Fitting a minibinder to a bacterial NADH dehydrogenase

How does a small protein grip a surface that is both oily and charged? This site on a bacterial NADH dehydrogenase sets hydrophobic and aromatic side chains beside a helix rich in acids. Covering the oily groups is favorable, but any polar group that loses its water along the way needs a new partner.

The target sequence, possibly a single domain of the enzyme: MYLDFEKLETILKEHKPAPESLISILEDVQDQFRFLPHEALVLIGSRIGVPASQVYSVATFYNAFSLVPKGRHLVSVCLGTACHVRGASEILAYLRKQMRADSSGTTEDLEFTIEDVRCLGCCSIAPVVKVDDEVYGHTTPQKALKVLEEYRKKV

The starting binder, 65 residues long: SSERREILKEKLKEMERLYKEFSRQYEKQLKEAPKGSARGKKLRRRKKRFEKNFEKKRDKLKREL

In silico complex, binder last:
Amino acid sequence: MYLDFEKLETILKEHKPAPESLISILEDVQDQFRFLPHEALVLIGSRIGVPASQVYSVATFYNAFSLVPKGRHLVSVCLGTACHVRGASEILAYLRKQMRADSSGTTEDLEFTIEDVRCLGCCSIAPVVKVDDEVYGHTTPQKALKVLEEYRKKV
Amino acid sequence: SSERREILKEKLKEMERLYKEFSRQYEKQLKEAPKGSARGKKLRRRKKRFEKNFEKKRDKLKREL
Repeated sequence: MYLDFEKLETILKEHKPAPESLISILEDVQDQFRFLPHEALVLIGSRIGVPASQVYSVATFYNAFSLVPKGRHLVSVCLGTACHVRGASEILAYLRKQMRADSSGTTEDLEFTIEDVRCLGCCSIAPVVKVDDEVYGHTTPQKALKVLEEYRKKV
Repeated sequence: SSERREILKEKLKEMERLYKEFSRQYEKQLKEAPKGSARGKKLRRRKKRFEKNFEKKRDKLKREL
């Protein structure tokens, strides 16, 4: 179970306990939790007098909301032809294992979402790993892990 | 097929209903926010993002009709 009830209660207290607060409450929860936990949606509906079905309709309708945890940093491992030949798939597998990523690529601590991408256009420095807007070339599994560990230290 | 088309039409109706409801919520909260405030700017930014995502989703669904 990963719901911080104190954090959720703080968010709820900032809003009128009425149906018109729904979208703003969900946006605050998404911003602070990085996704919409099932338990939070139930509590929100109960607090503001909105049926659970309507809360879920909103949560699944609007693309800015996610029912699946997303990491704070997006990690993209290039699997384009040049990167693949130079071992990019090994980097991807290593990162997912070492960082304990789930089936969606999101790590337990919610710091990273690790995905594979096709060519990033940086084949001359393959294998390439991108973290948010920063590109790292000539990577190895160990170098990539070290880069991610540095991001984790930036609390 | 006509069954698929009918399902898509019902999805579009629900999307329009949700859009109207949340536009109303944003507008009510904007009326409560002081003019030029940080809260008002945040609400306008969130409303604009919502409208853009709705338009993209609606356009995609209409292409499937």

The structures and the direction of every change in binding are computed predictions, with no measurement to confirm them.

The binder lays two helices across the site, touching the target's I23, V58, F61 and Y62 and the acids E20, E27, D28 and D31. Each mutant is built from, and compared with, the best design so far, called the reference.

What happens when K42->Y, R49->V and N53->S are made together on the binder's second helix? K42 forms a salt bridge with target D28, R49 pairs with target E27 and hydrogen bonds to target Y62, and N53 rests against that tyrosine. The mutant is a far poorer predicted binder, with no reliable placement on the target. Losing positive charges opposite an acidic helix is a plausible cause, though no single mutation can be blamed.

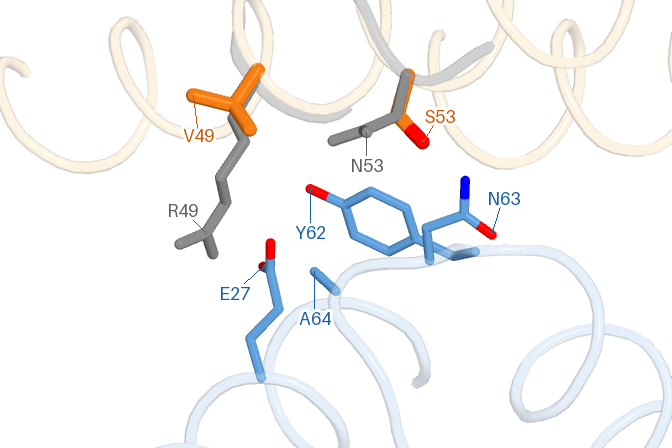
R49->V and N53->S laid onto the starting pose near target E27, Y62, N63 and A64, with old side chains gray, new ones orange and target residues blue. These views use one predicted model apiece and draw its polar contacts as dashes; the text counts only contacts that most of the models share.

What does Y19->H do? Y19, on the binder's first helix, has no lasting contact with the target. The mutation is predicted to impair binding severely, and the bound position becomes uncertain. Direct contacts do not explain this; perhaps the tyrosine supports the binder's own fold.

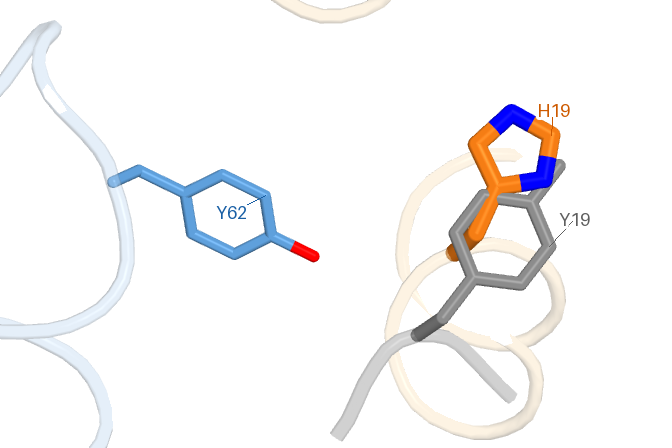
Y19->H, shown with target Y62.

How do Q25->M and N53->Q fare as a pair? Binder Q25 lies against target E20 and I23 and hydrogen bonds to the backbone of P19 and I23, while binder N53 touches target Y62. The pair is predicted to improve binding and becomes the reference. M25 gives up those hydrogen bonds and nestles against target E20, L22 and I23. Q53 stays on target Y62 and reaches the backbone of A64, and binder E21 gains a hydrogen bond to target Q54. Either the nonpolar packing or the longer amide could be responsible.

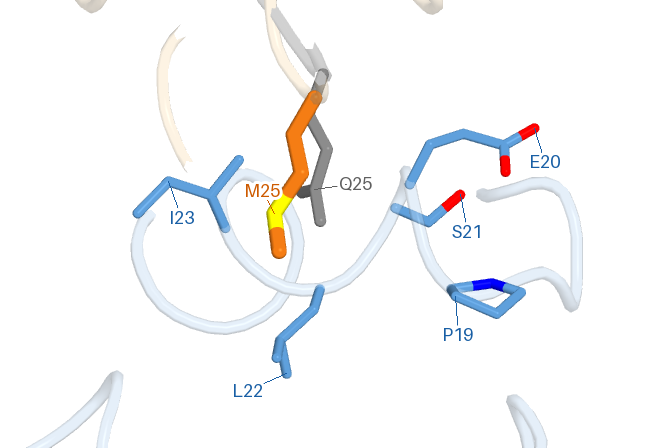
Q25->M beside the target stretch from P19 to I23.

What about F50->L? Binder F50 leans on target Y62 and also makes a backbone hydrogen bond with it. The result is a poorer predicted binder. Leucine still touches Y62, but the hydrogen bond is absent, and a smaller, branched side chain probably fills this space less well than a flat ring.

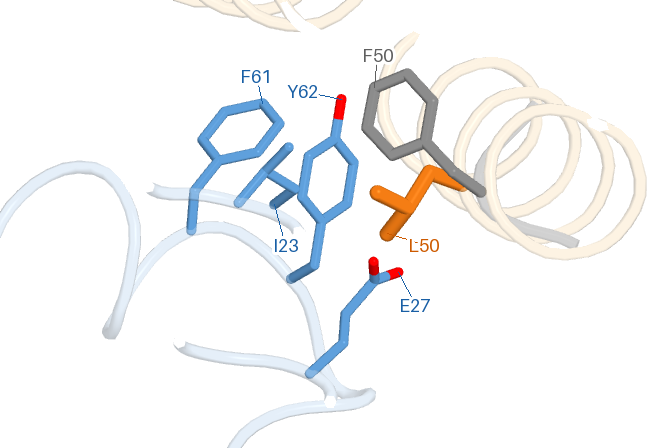
F50->L among target I23, E27, F61 and Y62.

What comes of combining K11->E, F22->L and D59->S? Binder F22 sits against target I23, V58 and F61, whereas K11 and D59 have no regular partner on the target. This is a better predicted binder, and all three mutations carry forward. Binder L22 keeps the same neighbors and the other two remain out of contact, so the contacts offer no explanation. Leucine may fit more comfortably, or the other changes may act through the binder's helices.

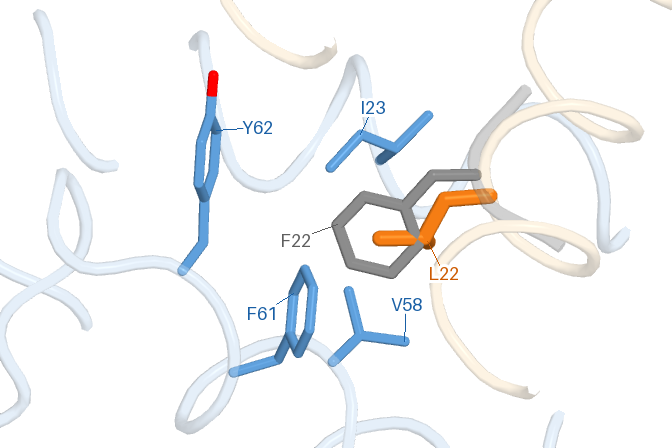
F22->L with target I23, V58, F61 and Y62.

How does the design respond to L43->H? L43, on the binder's second helix, only grazes target S24. Predicted binding falls sharply, and no dependable complex emerges. So faint a contact hardly accounts for that, but a polar ring might disturb the packing between the binder's helices.

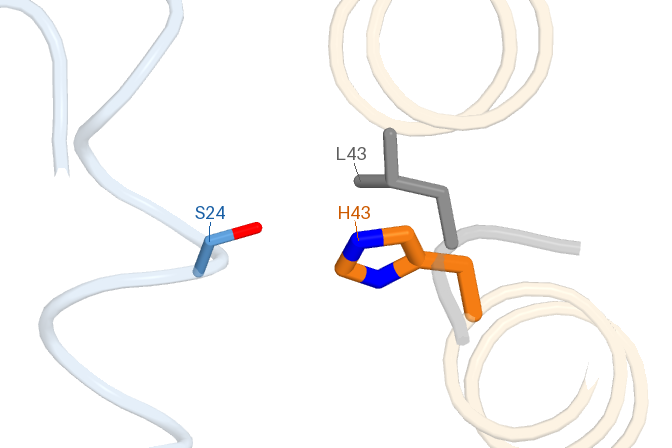
L43->H near target S24.

What is the effect of Q29->S? Binder Q29 lies against target E20, hydrogen bonding to its backbone and to target S24. The change is predicted to impair binding greatly, leaving the binder without a clear position. Serine can also form hydrogen bonds, but it is probably too short to link these partners.

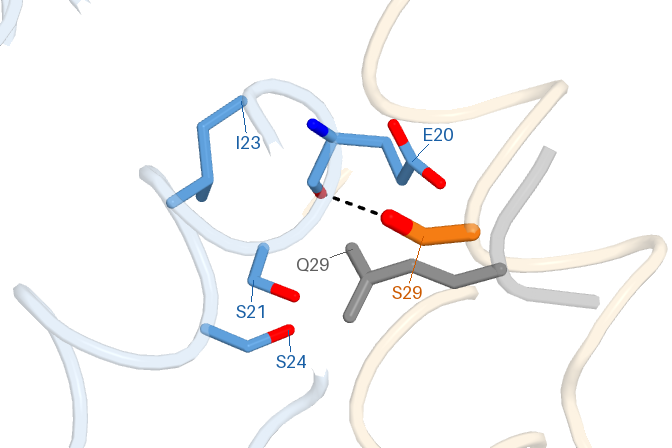
Q29->S facing target E20, S21, I23 and S24.

What follows from K42->A and Q53->A? In the reference, binder K42 pairs with target D28 and binder Q53 rests on target Y62. The double mutant is a poorer predicted binder. A42 loses touch with the target, while A53 still meets Y62. The missing salt bridge is a natural suspect, although the smaller side chain at 53 could also contribute.

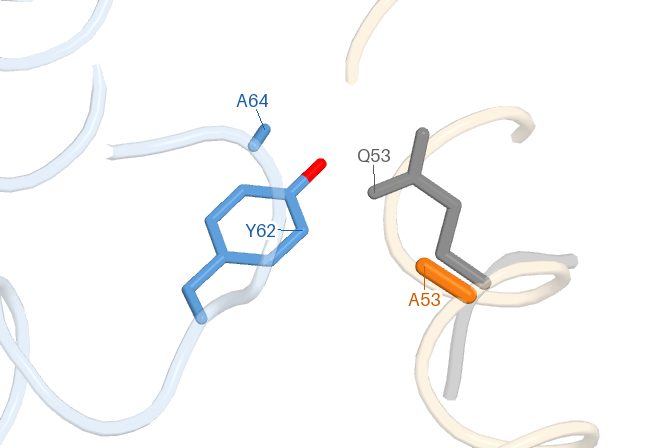
Q53->A beside target Y62 and A64.

How do two tyrosines, Q29->Y and F50->Y, affect the design? Binder Q29 links target E20 and S24, and binder F50 here contacts target F61 and Y62. Together they are predicted to impair binding heavily, and the model finds no convincing arrangement. A bulky ring may be unable to copy glutamine's hydrogen bonds, or the added hydroxyl at 50 may lack room.

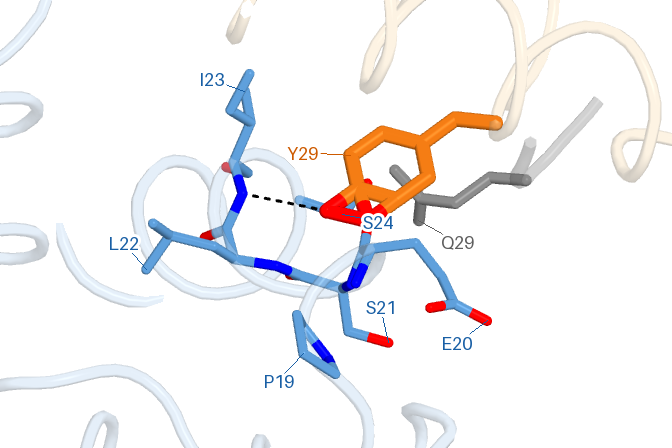
Q29->Y against the target stretch from P19 to S24.

What happens with K28->R, R46->Y and F50->M? Binder K28 pairs with target E20, R46 forms salt bridges with target E27, D28 and D31, and F50 touches target F61 and Y62. This mutant is a much poorer predicted binder, and its placement is unresolved. Tyrosine cannot supply arginine's charge to the acid cluster, which could explain the loss, but the other two mutations cannot be excluded.

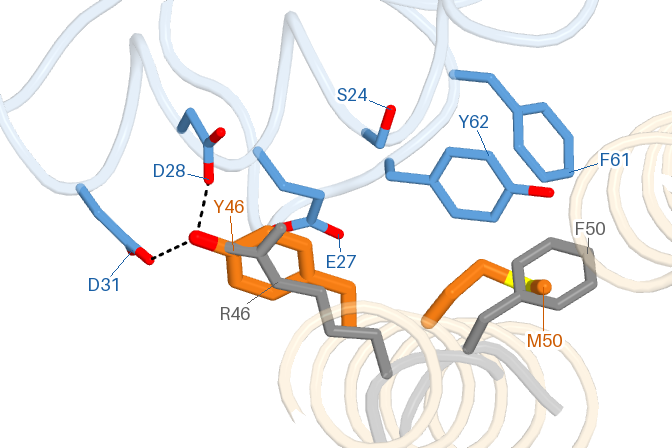
R46->Y and F50->M with target S24, E27, D28, D31, F61 and Y62.

What does L18->M change? L18, on the binder's first helix, rests against target F61. The mutation is predicted to improve binding and joins the reference. Methionine keeps that contact and also reaches target S57, suggesting that its longer, unbranched chain covers more of this surface.

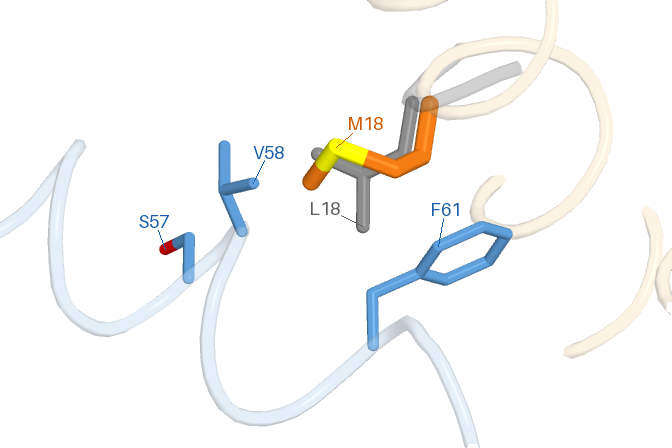
L18->M beside target S57, V58 and F61.

How does F54->Y compare? F54 meets target F61 from the binder's second helix. Predicted binding is essentially unchanged, so the reference keeps phenylalanine. Tyrosine makes the same contact, and binder F50 also touches target F61 in this model, but the hydroxyl appears to find no useful partner.

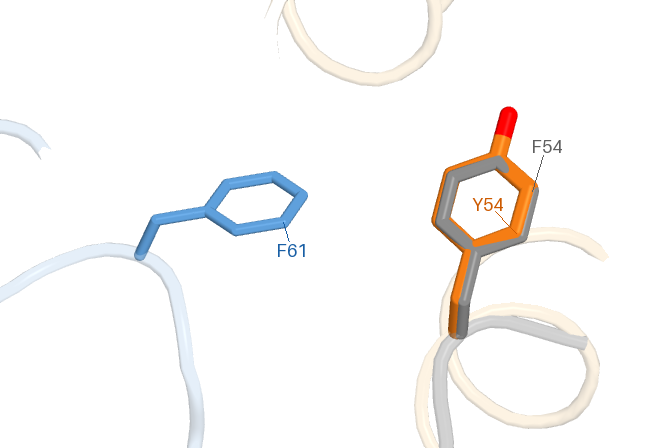
F54->Y next to target F61.

And what of F54->M, which replaces that same ring lying against target F61? This mutant is a better predicted binder and becomes the reference. M54 still touches F61. Elsewhere, binder M18 gains target V58 and binder Q53 hydrogen bonds to target N63, while binder L22 leaves target I23. A flexible chain may let the interface settle in a way that neither ring allows.

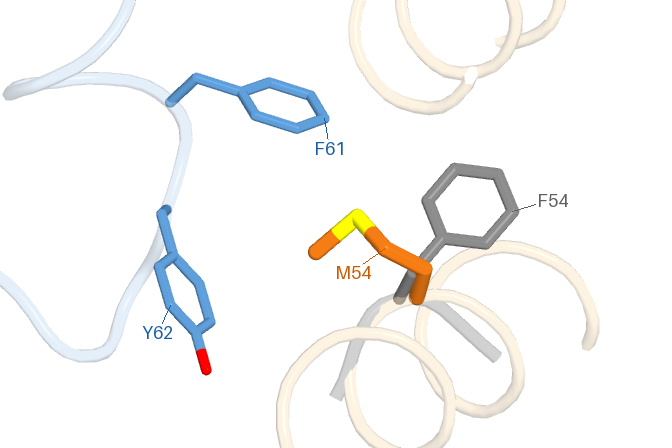
F54->M with target F61 and Y62.

What results from M25->A, K28->Q and R49->V together? Binder M25 covers target E20, L22 and I23, K28 touches target E20, and R49 forms a salt bridge with target E27. Predicted binding stays about level, and the reference stands. A25 and Q28 touch only E20, and V49 just brushes target Y62. Meanwhile binder L22 regains target I23, and binder F50 picks up target I23 and F61. This repacking may offset the losses, so neither M25 nor R49 looks indispensable.

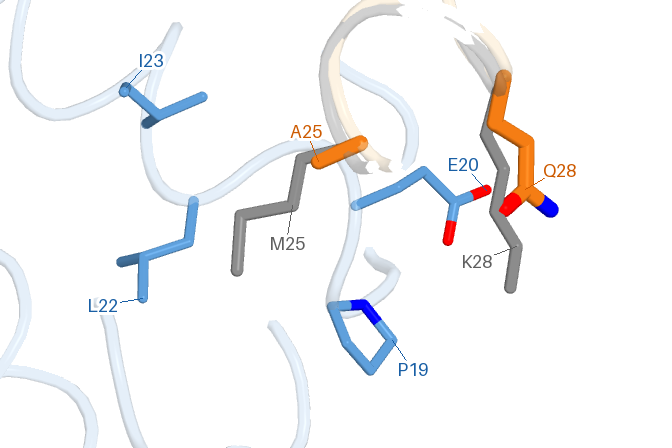
M25->A and K28->Q near target P19, E20, L22 and I23.

How do Q29->N and R46->A play out? Binder Q29 hydrogen bonds to target S24 and the E20 backbone, while binder R46 engages target E27, D28 and D31. The pair is predicted to impair binding badly. N29 retains only the backbone bond, and A46 touches E27 without any salt bridge. Binder K42 picks up target D31, but binder M25, Y26 and Q53 each lose some contact. Shorter reach at 29 and lost charge at 46 may both contribute.

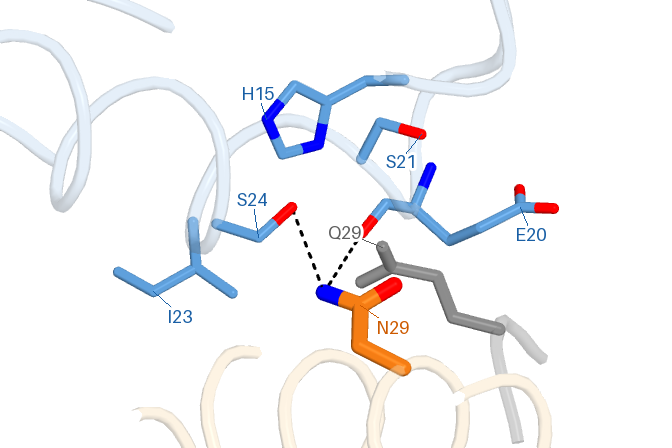
Q29->N with target H15, E20, S21, I23 and S24.

What does K28->V do alone? Binder K28 lies against target E20, with no salt bridge in the current reference. The mutation makes little difference to predicted binding and is not kept. Valine maintains the contact, which suggests that a positive charge adds little here.

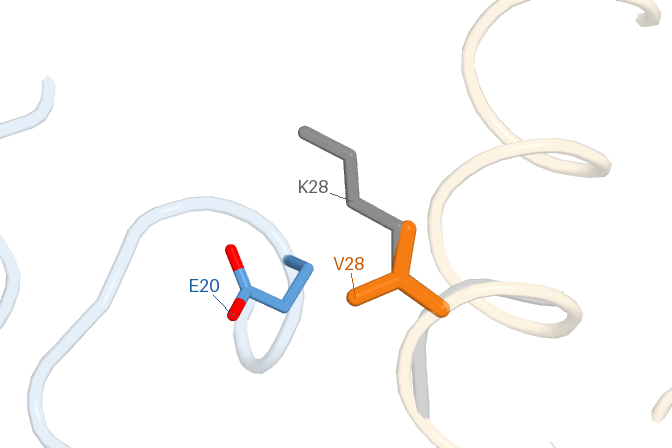
K28->V beside target E20.

How does F50->L behave in the current reference, where binder F50 simply rests on target Y62? It is again predicted to impair binding. This time leucine both touches Y62 and gains a backbone hydrogen bond with it, while binder L22 recovers target I23 and binder M18 loses target V58. Since leucine falls short with or without that hydrogen bond, the ring's size and shape are the likelier explanation.

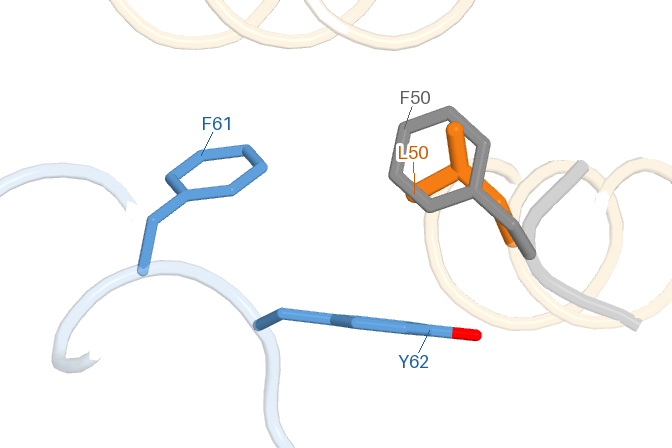
F50->L next to target F61 and Y62.

What is the outcome of Y26->R with K28->H? Binder Y26 lies across target I23 and E27 and hydrogen bonds to the latter, and binder K28 touches target E20. The mutant is a far poorer predicted binder. R26 keeps I23 and forms a salt bridge with E27, and H28 stays on E20. However, binder M25 loses target I23, and binder Q29 loses its bond to the target E20 backbone. With position 28 tolerant of other changes, suspicion falls on the missing tyrosine ring, though it is not tested alone.

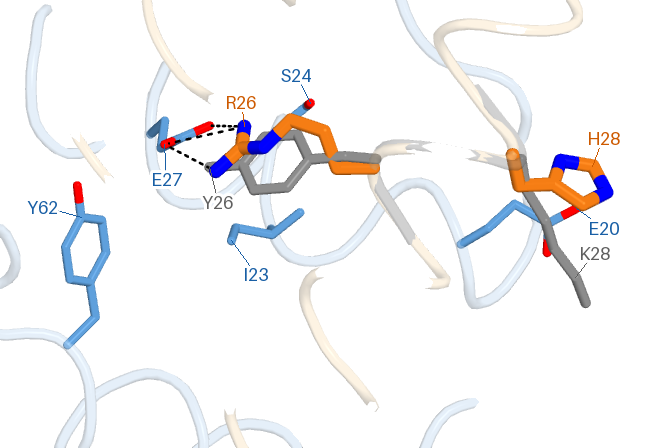
Y26->R and K28->H among target E20, I23, S24, E27 and Y62.

What do E32->Q, R39->K and F50->L do together? Binder E32 pairs with target K16 but sits near the like charge of target E20, R39 has no consistent contact, and F50 rests on target Y62. The combination is predicted to impair binding. Q32 trades the salt bridge for a hydrogen bond to E20, K39 skims target E14, and L50 stays on Y62. Binder L22 regains target I23, but binder M18 loses target V58 and binder Q53 loses its bond to target N63. F50->L could account for the decline by itself, leaving the effects of the other two uncertain.

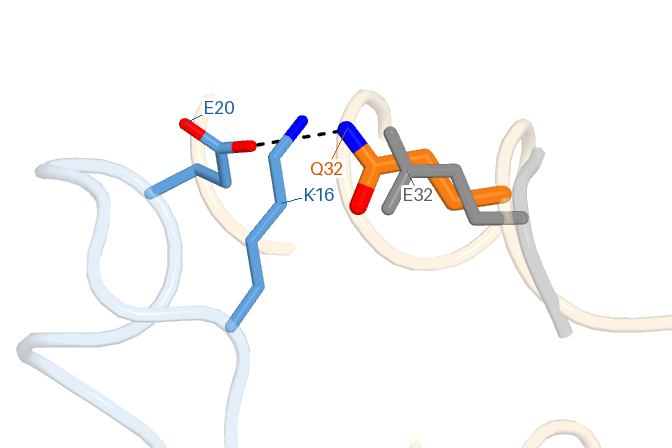
E32->Q with target K16 and E20.

The best design overall is the reference reached with F54->M. It carries K11->E, L18->M, F22->L, Q25->M, N53->Q, F54->M and D59->S, and is a far better predicted binder than the starting design, with a confidently modelled interface.

Its sequence: SSERREILKEELKEMERMYKELSRMYEKQLKEAPKGSARGKKLRRRKKRFEKQMEKKRSKLKREL

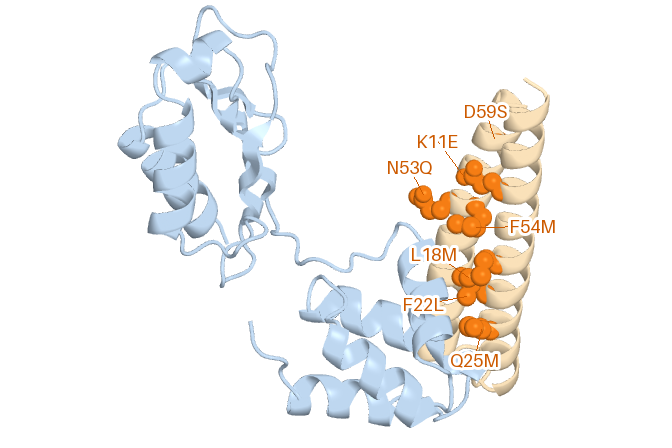
The final complex, with the target pale blue, the binder pale orange and side chains that differ from the start as orange spheres.

For this target, the predictions favor flexible nonpolar side chains around its V58 and F61. Binder M15, M18, L22 and M54 cover that patch, and methionine at 18 and at 54 each improves predicted binding on its own. Against target Y62, binder position 50 prefers phenylalanine to leucine, with Q53 alongside reaching target N63.

Along the acidic helix, the predictions favor side chains with the reach and chemistry to meet several partners: binder Q29 for target S24 and the E20 backbone, binder Y26 for target I23 and E27, and binder R46, backed by K42, for the acids around target D28. Of these, only Q29 is tested alone. Binder position 28 is permissive, and 25 and 49 accept smaller residues in one combination.

The changes to avoid are shortening Q29, placing leucine at 50, and probably removing the ring at 26 or the positive charges at 42 and 46. Histidine in place of binder Y19 or L43 is also strongly disfavored in the predictions, even though those residues have little or no contact with the target.